Scientist: An asparagine near the target's N-terminus stands out, because both the first and last helices of our starting minibinder reach it. The target is a four helix bundle protein from Verrucomicrobiota, possibly one domain of it.

Target: MTFDHERLNVYQRAIDFVAWSERATDDLPRALPVRDHLARAAESVPLNIAEGNGKPPGADRCRFLDIARGSALECAACLDVMEARGRMSESRVAEGKAVLVEVVSMLVGMIRANSATRVCESVGGVEYGISDNAGESKSRSTSMSKRGKVRTYPQGGVR

Starting binder: DLFDRLREIYREEGEDGSIEELLEKILKALKEEIKDKEIFDKLKKLLTARAKESDDLSDFFWIAMGYIDEELSQ

Folding the sequences together gives this model.
């Protein structure tokens, strides 16, 4: 017997990130504060997905999905901090961020699907992944080719 | 399962694939796998609208997977 949240692709991918983050930081000092920070944020992602999935469609479900999205963005920031401290290579950070982008994008899709079906308390500002400064002036950056042109991320202010 | 099939479709499109072609292949797979017509019609509308707004294949695909995850979880 499997729990309903175990069938979600976003949950499975979030668990993949937890496993990846453990391997990516195994050789770091356990006293390094950002290592502990990443571990806690990484665990928070699938736990909040599971909790949201236990709620019927609506604002409460979206609230937990949004908490999971925020925790995924926090993970990305932790990877940036590790890179800045010389504890993680640029290529390893990109590897982890690729997984996190998938998770965040799937959460955006789930939240939007809830909004299209029911009244759902909107996550702050415009719908994630759609706006590029749309009316609210919540700025995003873009890149080209993908690098020389505008490149966007789900909201959260990460570059 | 359906999600494995969708990931395979995405993998086969590669980085140079077209969002429009990917959408068509996703919808074909959903039509074959989802028996509830109301769920399929809703997903078709959501995914078609998202494809028109998207300019990044990867972003479109993973947001679409989120739509599908949500609608099938109900």
């Amino acid at each position: 017997m499997t729990f309903d949240h175990e069938r979600l692709n976003v949950y499975q991918r979030a668990i993949d990130f937890v496993a990846w983050s453990e391997r990516a930081t195994d050789d770091l000092p356990r006293a390094l504060p950002v290592r502990d920070h990443l571990a806690r944020a990484a665990e928070s992602v699938p736990l909040n997905i599971a909790e949201g999935n236990g709620k019927p469609p609506g604002a409460d479900r979206c609230r937990f999905l949004d908490i999971a999205r925020g925790s995924a963005l926090e993970c990305a920031a932790c990877l940036d901090v590790m890179e800045a401290r010389g504890r993680m290579s640029e290529s390893r950070v990109a590897e982890g961020k690729a997984v996190l982008v998938e998770v965040v994008s799937m959460l955006v899709g789930m939240i939007r699907a809830n909004s299209a079906t029911r009244v759902c308390e909107s996550v702050g500002g415009v719908e994630y992944g759609i706006s590029d400064n749309a009316g609210e002036s919540k700025s995003r950056s873009t890149s080209m080719s993908k690098r020389g042109k505008v490149r966007t991320y789900p909201q959260g202010g990460v570059r | 399962d359906l999600f494995d099939r969708l990931r395979e479709i995405y993998r086969e499109e590669g980085e140079d694939g077209s969002i429009e072609e990917l959408l068509e292949k996703i919808l074909k797979a959903l039509k074959e796998e989802i028996k509830d017509k109301e769920i399929f019609d809703k997903l078709k509308k959501l995914l078609t609208a998202r494809a028109k707004e998207s300019d990044d294949l990867s972003d479109f695909f993973w947001i679409a997977m989120g739509y599908i995850d949500e609608e099938l979880s109900q």

Colleague: That is target N9. Every structure here is computed, and every verdict on binding comes from a prediction rather than a measurement. Each variant is built on, and compared with, the best design so far, the incumbent.

Scientist: What does E70F do? Binder E70, in helix 4, forms a salt bridge with target R61, hydrogen bonds to N114 and lies against M110 and A113.

Colleague: It brings a predicted gain and is kept. In a shifted pose, F70 retains those neighbours without the polar bonds and adds target P57. Binder E53 pairs with target R112 and binder I63 reaches target V108, while binder S73 loses its bond to R61. A ring probably suits the patch's nonpolar surfaces.

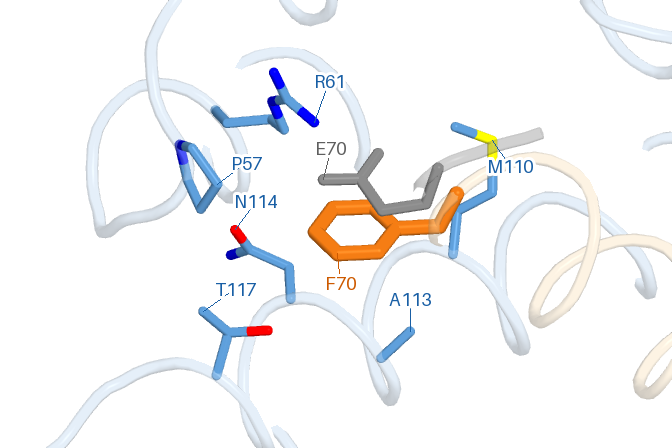
E70F, with the old side chain gray, the new one orange, and target residues including P57, R61 and M110 blue. These views use one predicted model apiece and draw its polar contacts as dashes; only those that persist from model to model count as bonds in the text.

Scientist: And L46I/D59E? Binder L46, in helix 3, grazes target A116, while D59, in helix 4, hydrogen bonds to target S105.

Colleague: The pair ranks better, so both changes carry forward. Neither new residue holds a steady target contact. The pose moves, losing the E53 salt bridge and a hydrogen bond from binder D69 to target N9. The contacts don't explain this gain.

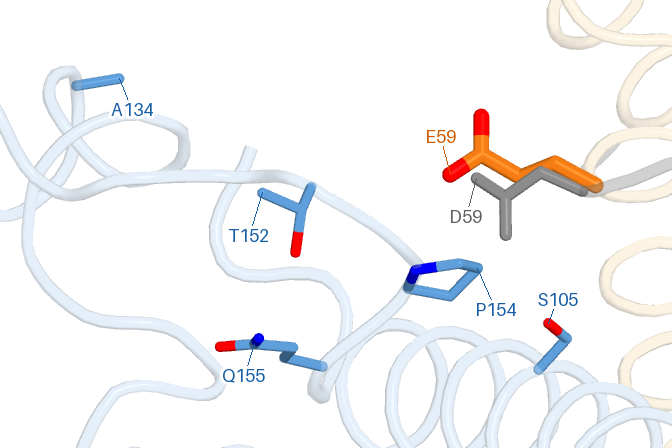
D59E, with target residues including S105 and P154.

Scientist: How about W62Y/G66M, both in helix 4? W62 rests on target E102 and M106, and G66 just brushes target M106, G109 and M110.

Colleague: The predicted loss is large, and the incumbent stays. The variant cannot be placed with confidence. Methionine may not fit where glycine lets the helices approach closely, though this pair alone cannot assign blame.

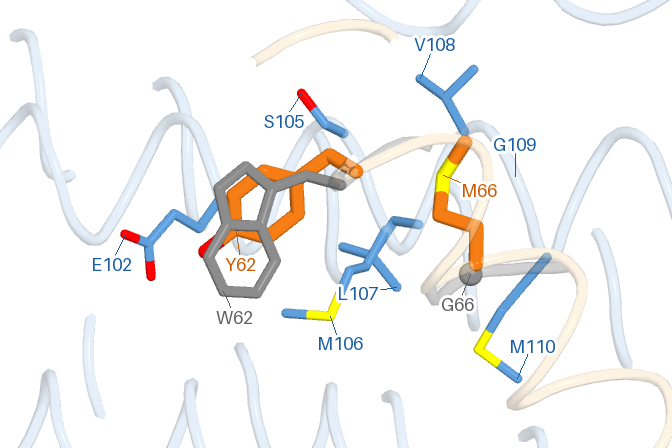
W62Y/G66M laid onto the earlier design's pose, with target E102, M106, G109 and M110.

Scientist: What about F3Y/F70Q? F3, in helix 1, leans on target N9, and F70 covers target P57, R61, M110, A113 and N114.

Colleague: That variant ranks far worse. The pose shifts, with Y3 still against N9. Q70 hydrogen bonds to target N114 but gives up P57 and R61. Losing the ring's coverage is a plausible cause, although the added hydroxyl at binder position 3 could contribute.

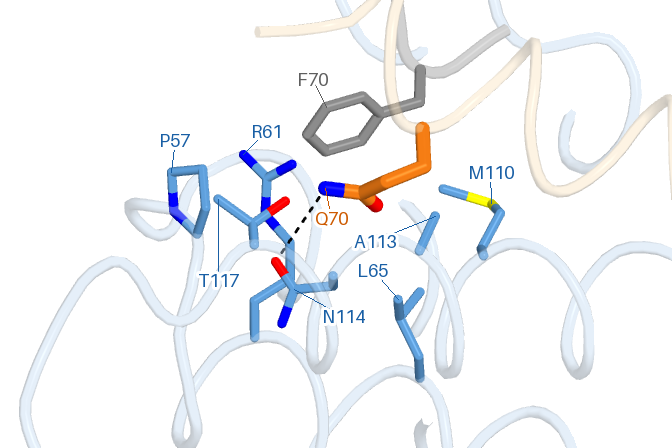
F70Q among target P57, R61, M110, A113 and N114.

Scientist: Take M65F/D69N, in helix 4. M65 contacts target N9 and M106. D69 sits against target L8, N9 and M110 and hydrogen bonds to the backbone of N9 and V10.

Colleague: By the model, it is far less likely to bind, and no reliable pose emerges. A rigid ring might crowd the methionine's space, or asparagine might serve the backbone bonds poorly.

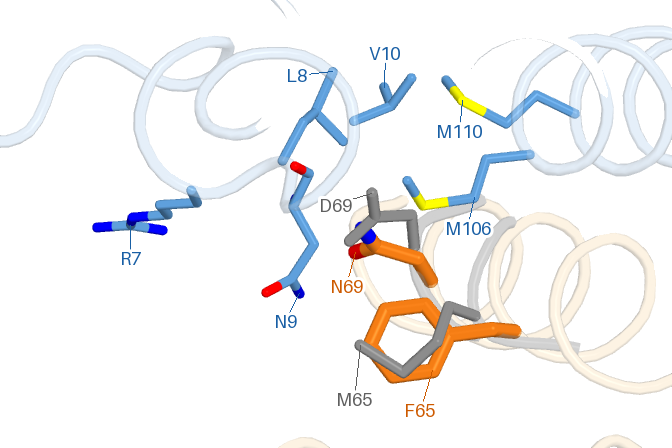
M65F/D69N beside target L8, N9, V10 and M106.

Scientist: What happens with R7L/F70L? Binder R7, in helix 1, hydrogen bonds to target N9, and F70 spans the patch from target P57 to M110.

Colleague: The predicted effect is strongly negative. L7 has no lasting target contact and L70 keeps only M110, although binder D69 regains a bond to N9 as the pose shifts. Both leucines give up contacts, so either could be responsible.

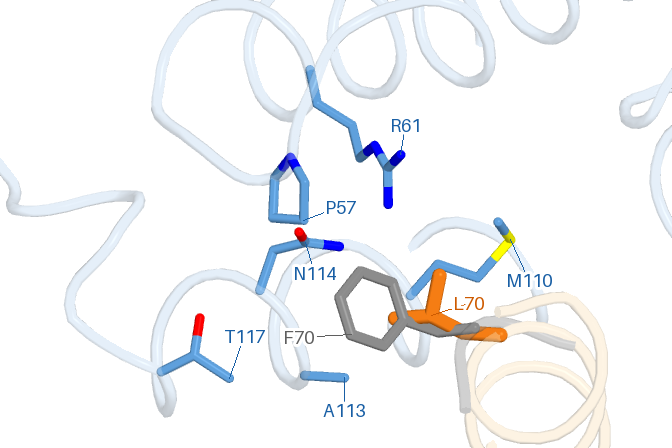
F70L with target P57, R61, M110 and A113.

Scientist: And F70V/Q74M? F70 occupies that same patch, while Q74, in the binder's terminal loop, only skims target P57 and R61.

Colleague: This is a large predicted loss. The binder moves, and V70 holds only target M110 and A113, while M74 hardly reaches target R61 and N114. Binder D69 again recovers a bond to N9. Valine is probably too short to span the patch, but its effect isn't isolated.

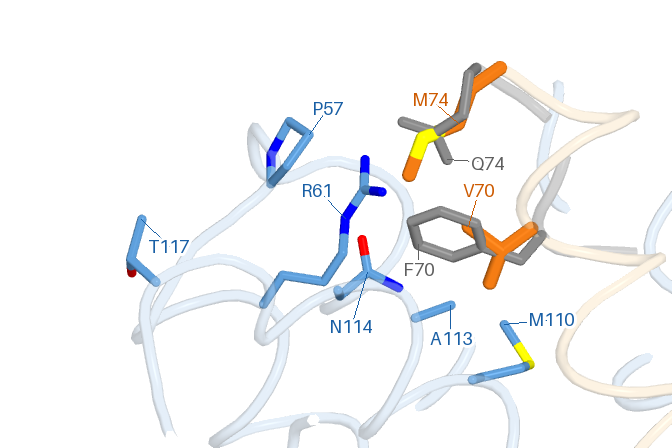
F70V/Q74M near target P57, R61, M110 and N114.

Scientist: What of D69Q alone? The aspartate bonds to the target backbone at N9 and V10 and also touches L8 and M110.

Colleague: It is predicted to be harmless, with no clear gain, so the incumbent keeps D69. Q69 preserves the backbone bonds in a shifted pose, but leaves M110, and binder F3 leaves N9. Those bonds apparently don't require a negative charge.

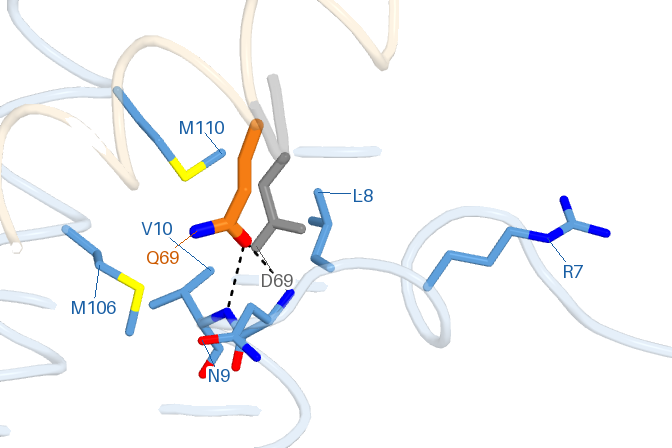
D69Q alongside target L8, N9, V10 and M110.

Scientist: Consider S73V/Q74Y. S73, at the end of helix 4, lightly touches target L8, N53 and R61, and Q74 skims target P57 and R61.

Colleague: It ranks worse. V73 meets target R7 and L8. Y74 nestles among target L8, G52, N53, R61, L65 and M110, with hydrogen bonds to N53 and R61. However, the pose shifts and binder F70 loses P57 and R61. The new tail contacts may come at the expense of more useful ones.

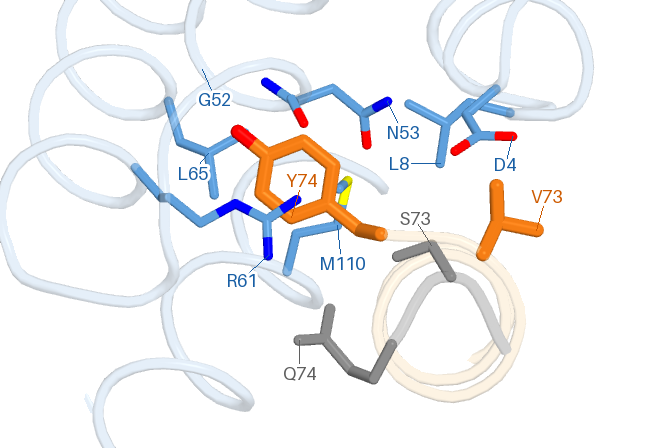
S73V/Q74Y, with the old binder laid onto the new pose, near target L8, N53 and R61.

Scientist: How does E71K fare? E71, in helix 4, makes only glancing contact with target A113.

Colleague: It is predicted to be very harmful. K71 merely grazes target T117, so the contacts offer little explanation. Reversing the charge might be unfavorable near a target face that carries R61 and R112.

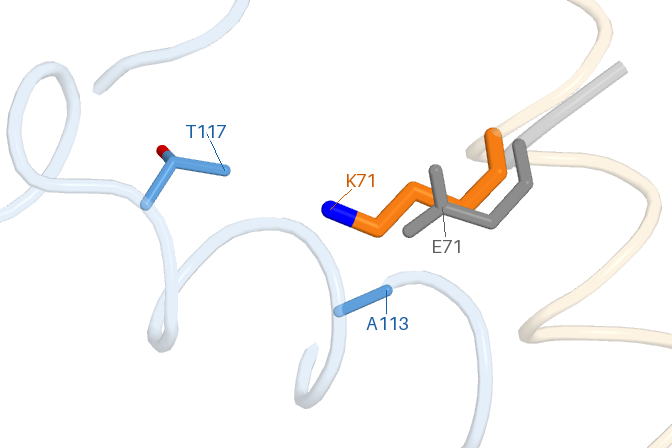
E71K with target A113 and T117.

Scientist: And D69N/F70W? D69 holds the target backbone at N9 and V10, and F70 lies across the patch around target R61 and M110.

Colleague: The variant ranks far worse and has no trustworthy pose. Tryptophan may be too bulky, or asparagine may bond poorly here. Both variants containing D69N so far fare badly, but each carries a second change.

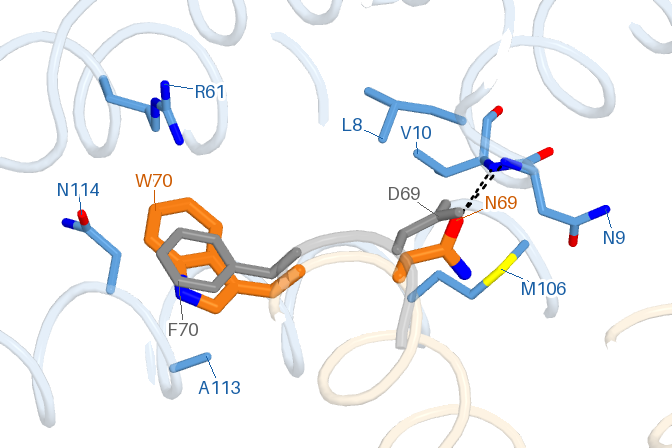
D69N/F70W amid target N9, V10, R61 and N114.

Scientist: What does Y67H do? Y67, in helix 4, lies over target G109, R112 and A113.

Colleague: The predicted effect is negative. H67 has the same neighbours in a shifted pose. Target glycine and alanine expose a shallow surface, which the smaller, more polar ring probably covers less well.

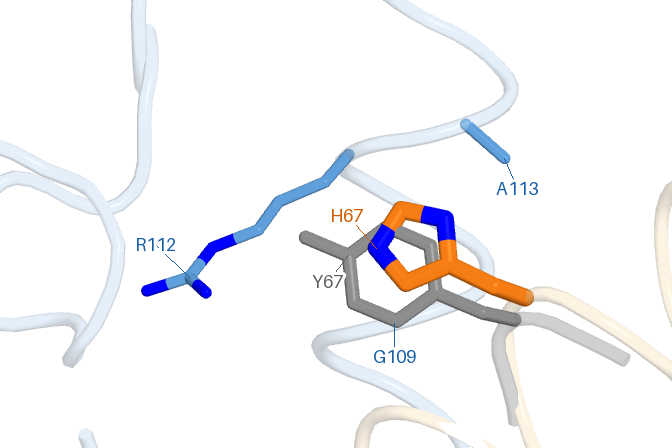
Y67H against target G109, R112 and A113.

Scientist: What about R7I, at the binder arginine that hydrogen bonds to target N9?

Colleague: A large predicted loss follows. I7 makes no steady target contact and the binder shifts, so its F3 leaves target N9 and its F70 leaves target P57. Binder L72 now meets target R7 and L8, and binder D69 regains a bond to N9, without compensating. The arginine may help set the whole binder's orientation.

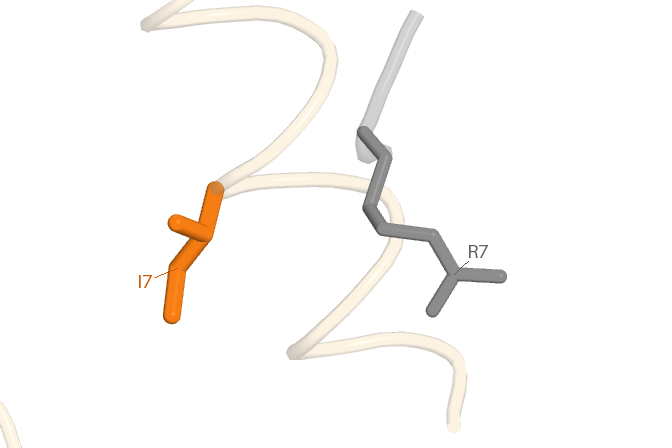
R7I, with the old binder laid onto the new pose and no target residue near enough to draw.

Scientist: And K42V/D69A? K42, in helix 3, brushes target T117, while D69 bonds to the backbone of target N9 and V10.

Colleague: By the model, binding is far less likely, and the pose is uncertain. Alanine's side chain cannot form hydrogen bonds, which makes it the natural suspect, but K42V can't be excluded.

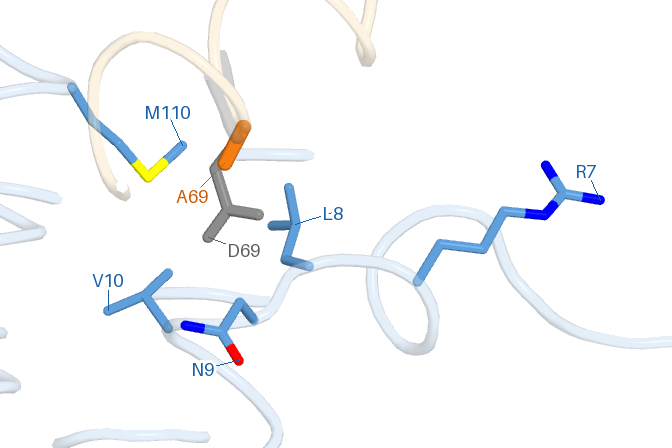
D69A laid onto the earlier design's pose, beside target L8, N9 and V10.

Scientist: How about Y67Q, replacing the ring over target G109, R112 and A113?

Colleague: That change is predicted to be harmful. Q67 retains only G109. Together with the histidine result, this suggests that the shallow surface prefers a broad aromatic side chain.

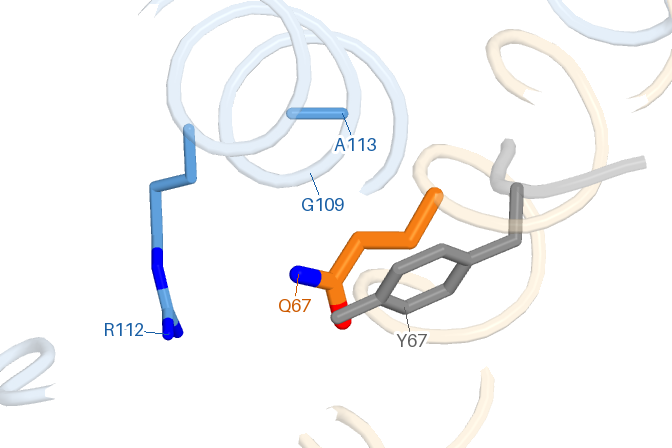
Y67Q facing target G109, R112 and A113.

Scientist: What does E59D give? It restores the starting residue where E59 has no steady target contact.

Colleague: It ranks about the same, so E59 stays. D59 only grazes target S105, and binder R7 comes near the similarly charged target R13. The acid's length seems to matter little here.

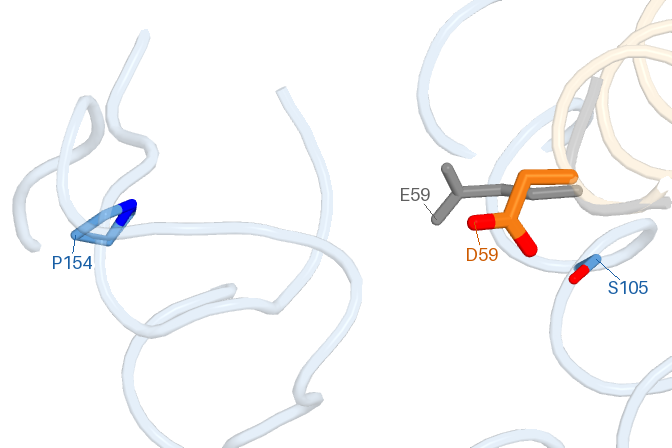
E59D with target S105 and P154.

Scientist: Then R50E/D69Q? R50, in helix 3, sits near target R112, positive against positive. D69 makes the backbone bonds to target N9 and V10.

Colleague: The pair is predicted to be helpful and becomes the incumbent. E50 forms a salt bridge with R112, while Q69 keeps the backbone bonds and drops target M110. Since D69Q alone is neutral, the gain probably comes from turning repulsion into attraction at binder position 50.

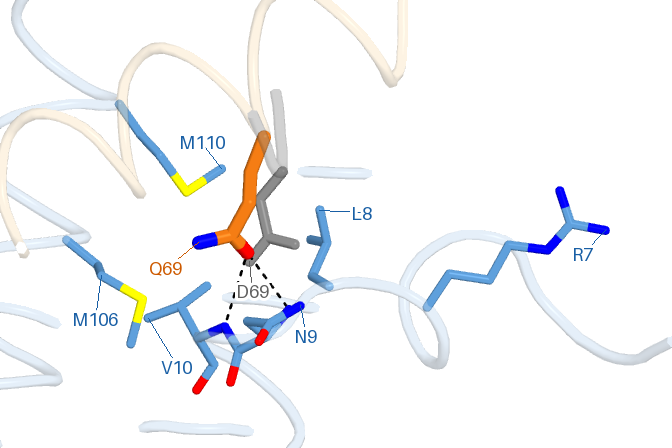
D69Q next to target L8, N9, V10 and M110.

Scientist: What about W62Y by itself? The tryptophan rests on target E102 and M106.

Colleague: The predicted effect is about neutral, and W62 stays. Y62 keeps both neighbours, adds target S105 and hydrogen bonds to E102. Binder R7 pairs with E102 but nears target R13, and binder F3 leaves N9. Either ring seems adequate, which points to G66M in the earlier pair, although the background differs.

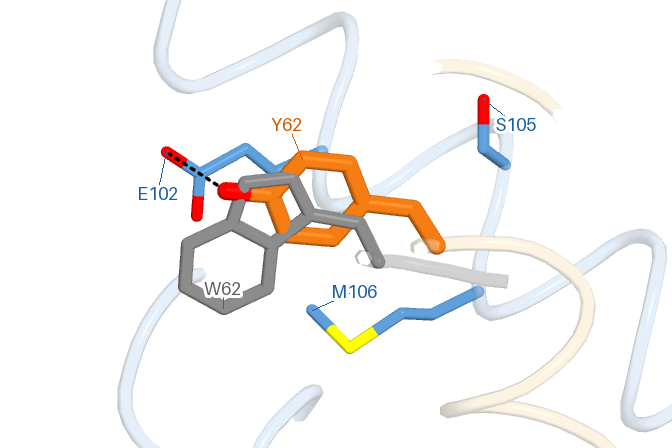
W62Y beside target E102, S105 and M106.

Scientist: And W62Y/I63V? W62 contacts target E102 and M106, and its helix 4 neighbour I63 lies against target S105 and V108.

Colleague: There is no clear predicted gain or loss, so neither change is kept. Y62 behaves as before, binder R7 again pairs with E102 near target R13, and V63 touches only S105. The V108 contact appears dispensable.

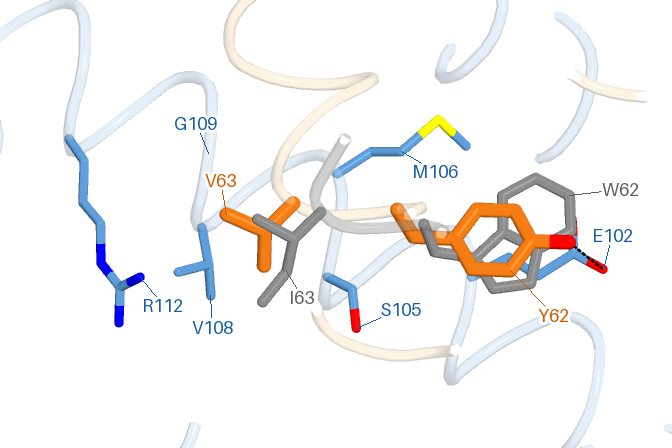
W62Y/I63V with target E102, S105, M106 and V108.

Scientist: Which design comes out best overall?

Colleague: The one carrying L46I/R50E/D59E/D69Q/E70F. It ranks far better than the start, and its predicted interface is confident.

Final binder: DLFDRLREIYREEGEDGSIEELLEKILKALKEEIKDKEIFDKLKKILTAEAKESDDLSEFFWIAMGYIQFELSQ

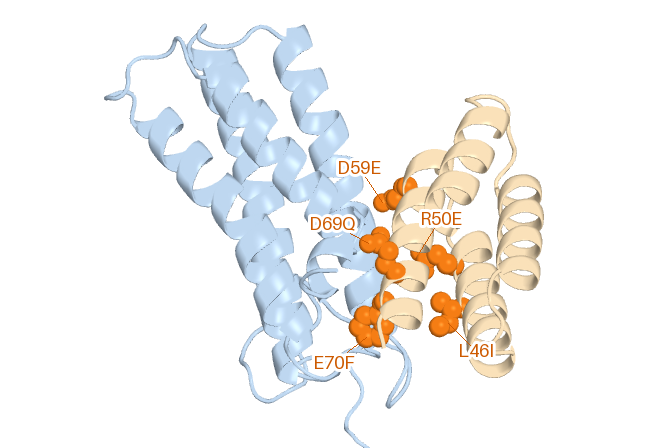
The whole final complex, with the target pale blue, the binder pale orange and side chains that differ from the start as orange spheres.

Scientist: So what does this target want from a binder?

Colleague: The predictions favor an interface carried by binder helix 4, with aromatic rings along it. They prefer phenylalanine at 70, reaching from target M110 to P57 and R61, and tyrosine at 67 over target G109, R112 and A113. Tryptophan or tyrosine serves at 62, against target E102 and M106, and isoleucine or valine at 63. Aspartate or glutamine at 69 supplies hydrogen bonds to the backbone of target N9 and V10. From the other helices, they favor arginine at 7, bonding to target N9, and probably glutamate at 50, opposite target R112. Binder F3 and M65 also rest on N9, though neither is changed alone.

They argue against isoleucine at binder position 7, smaller polar residues at 67 and lysine at 71. With less certainty, because the changes come in pairs, they also disfavor bulk at 66, alanine or asparagine at 69, replacing the phenylalanine at 70, and a bulkier tail that draws that ring away from target P57 and R61.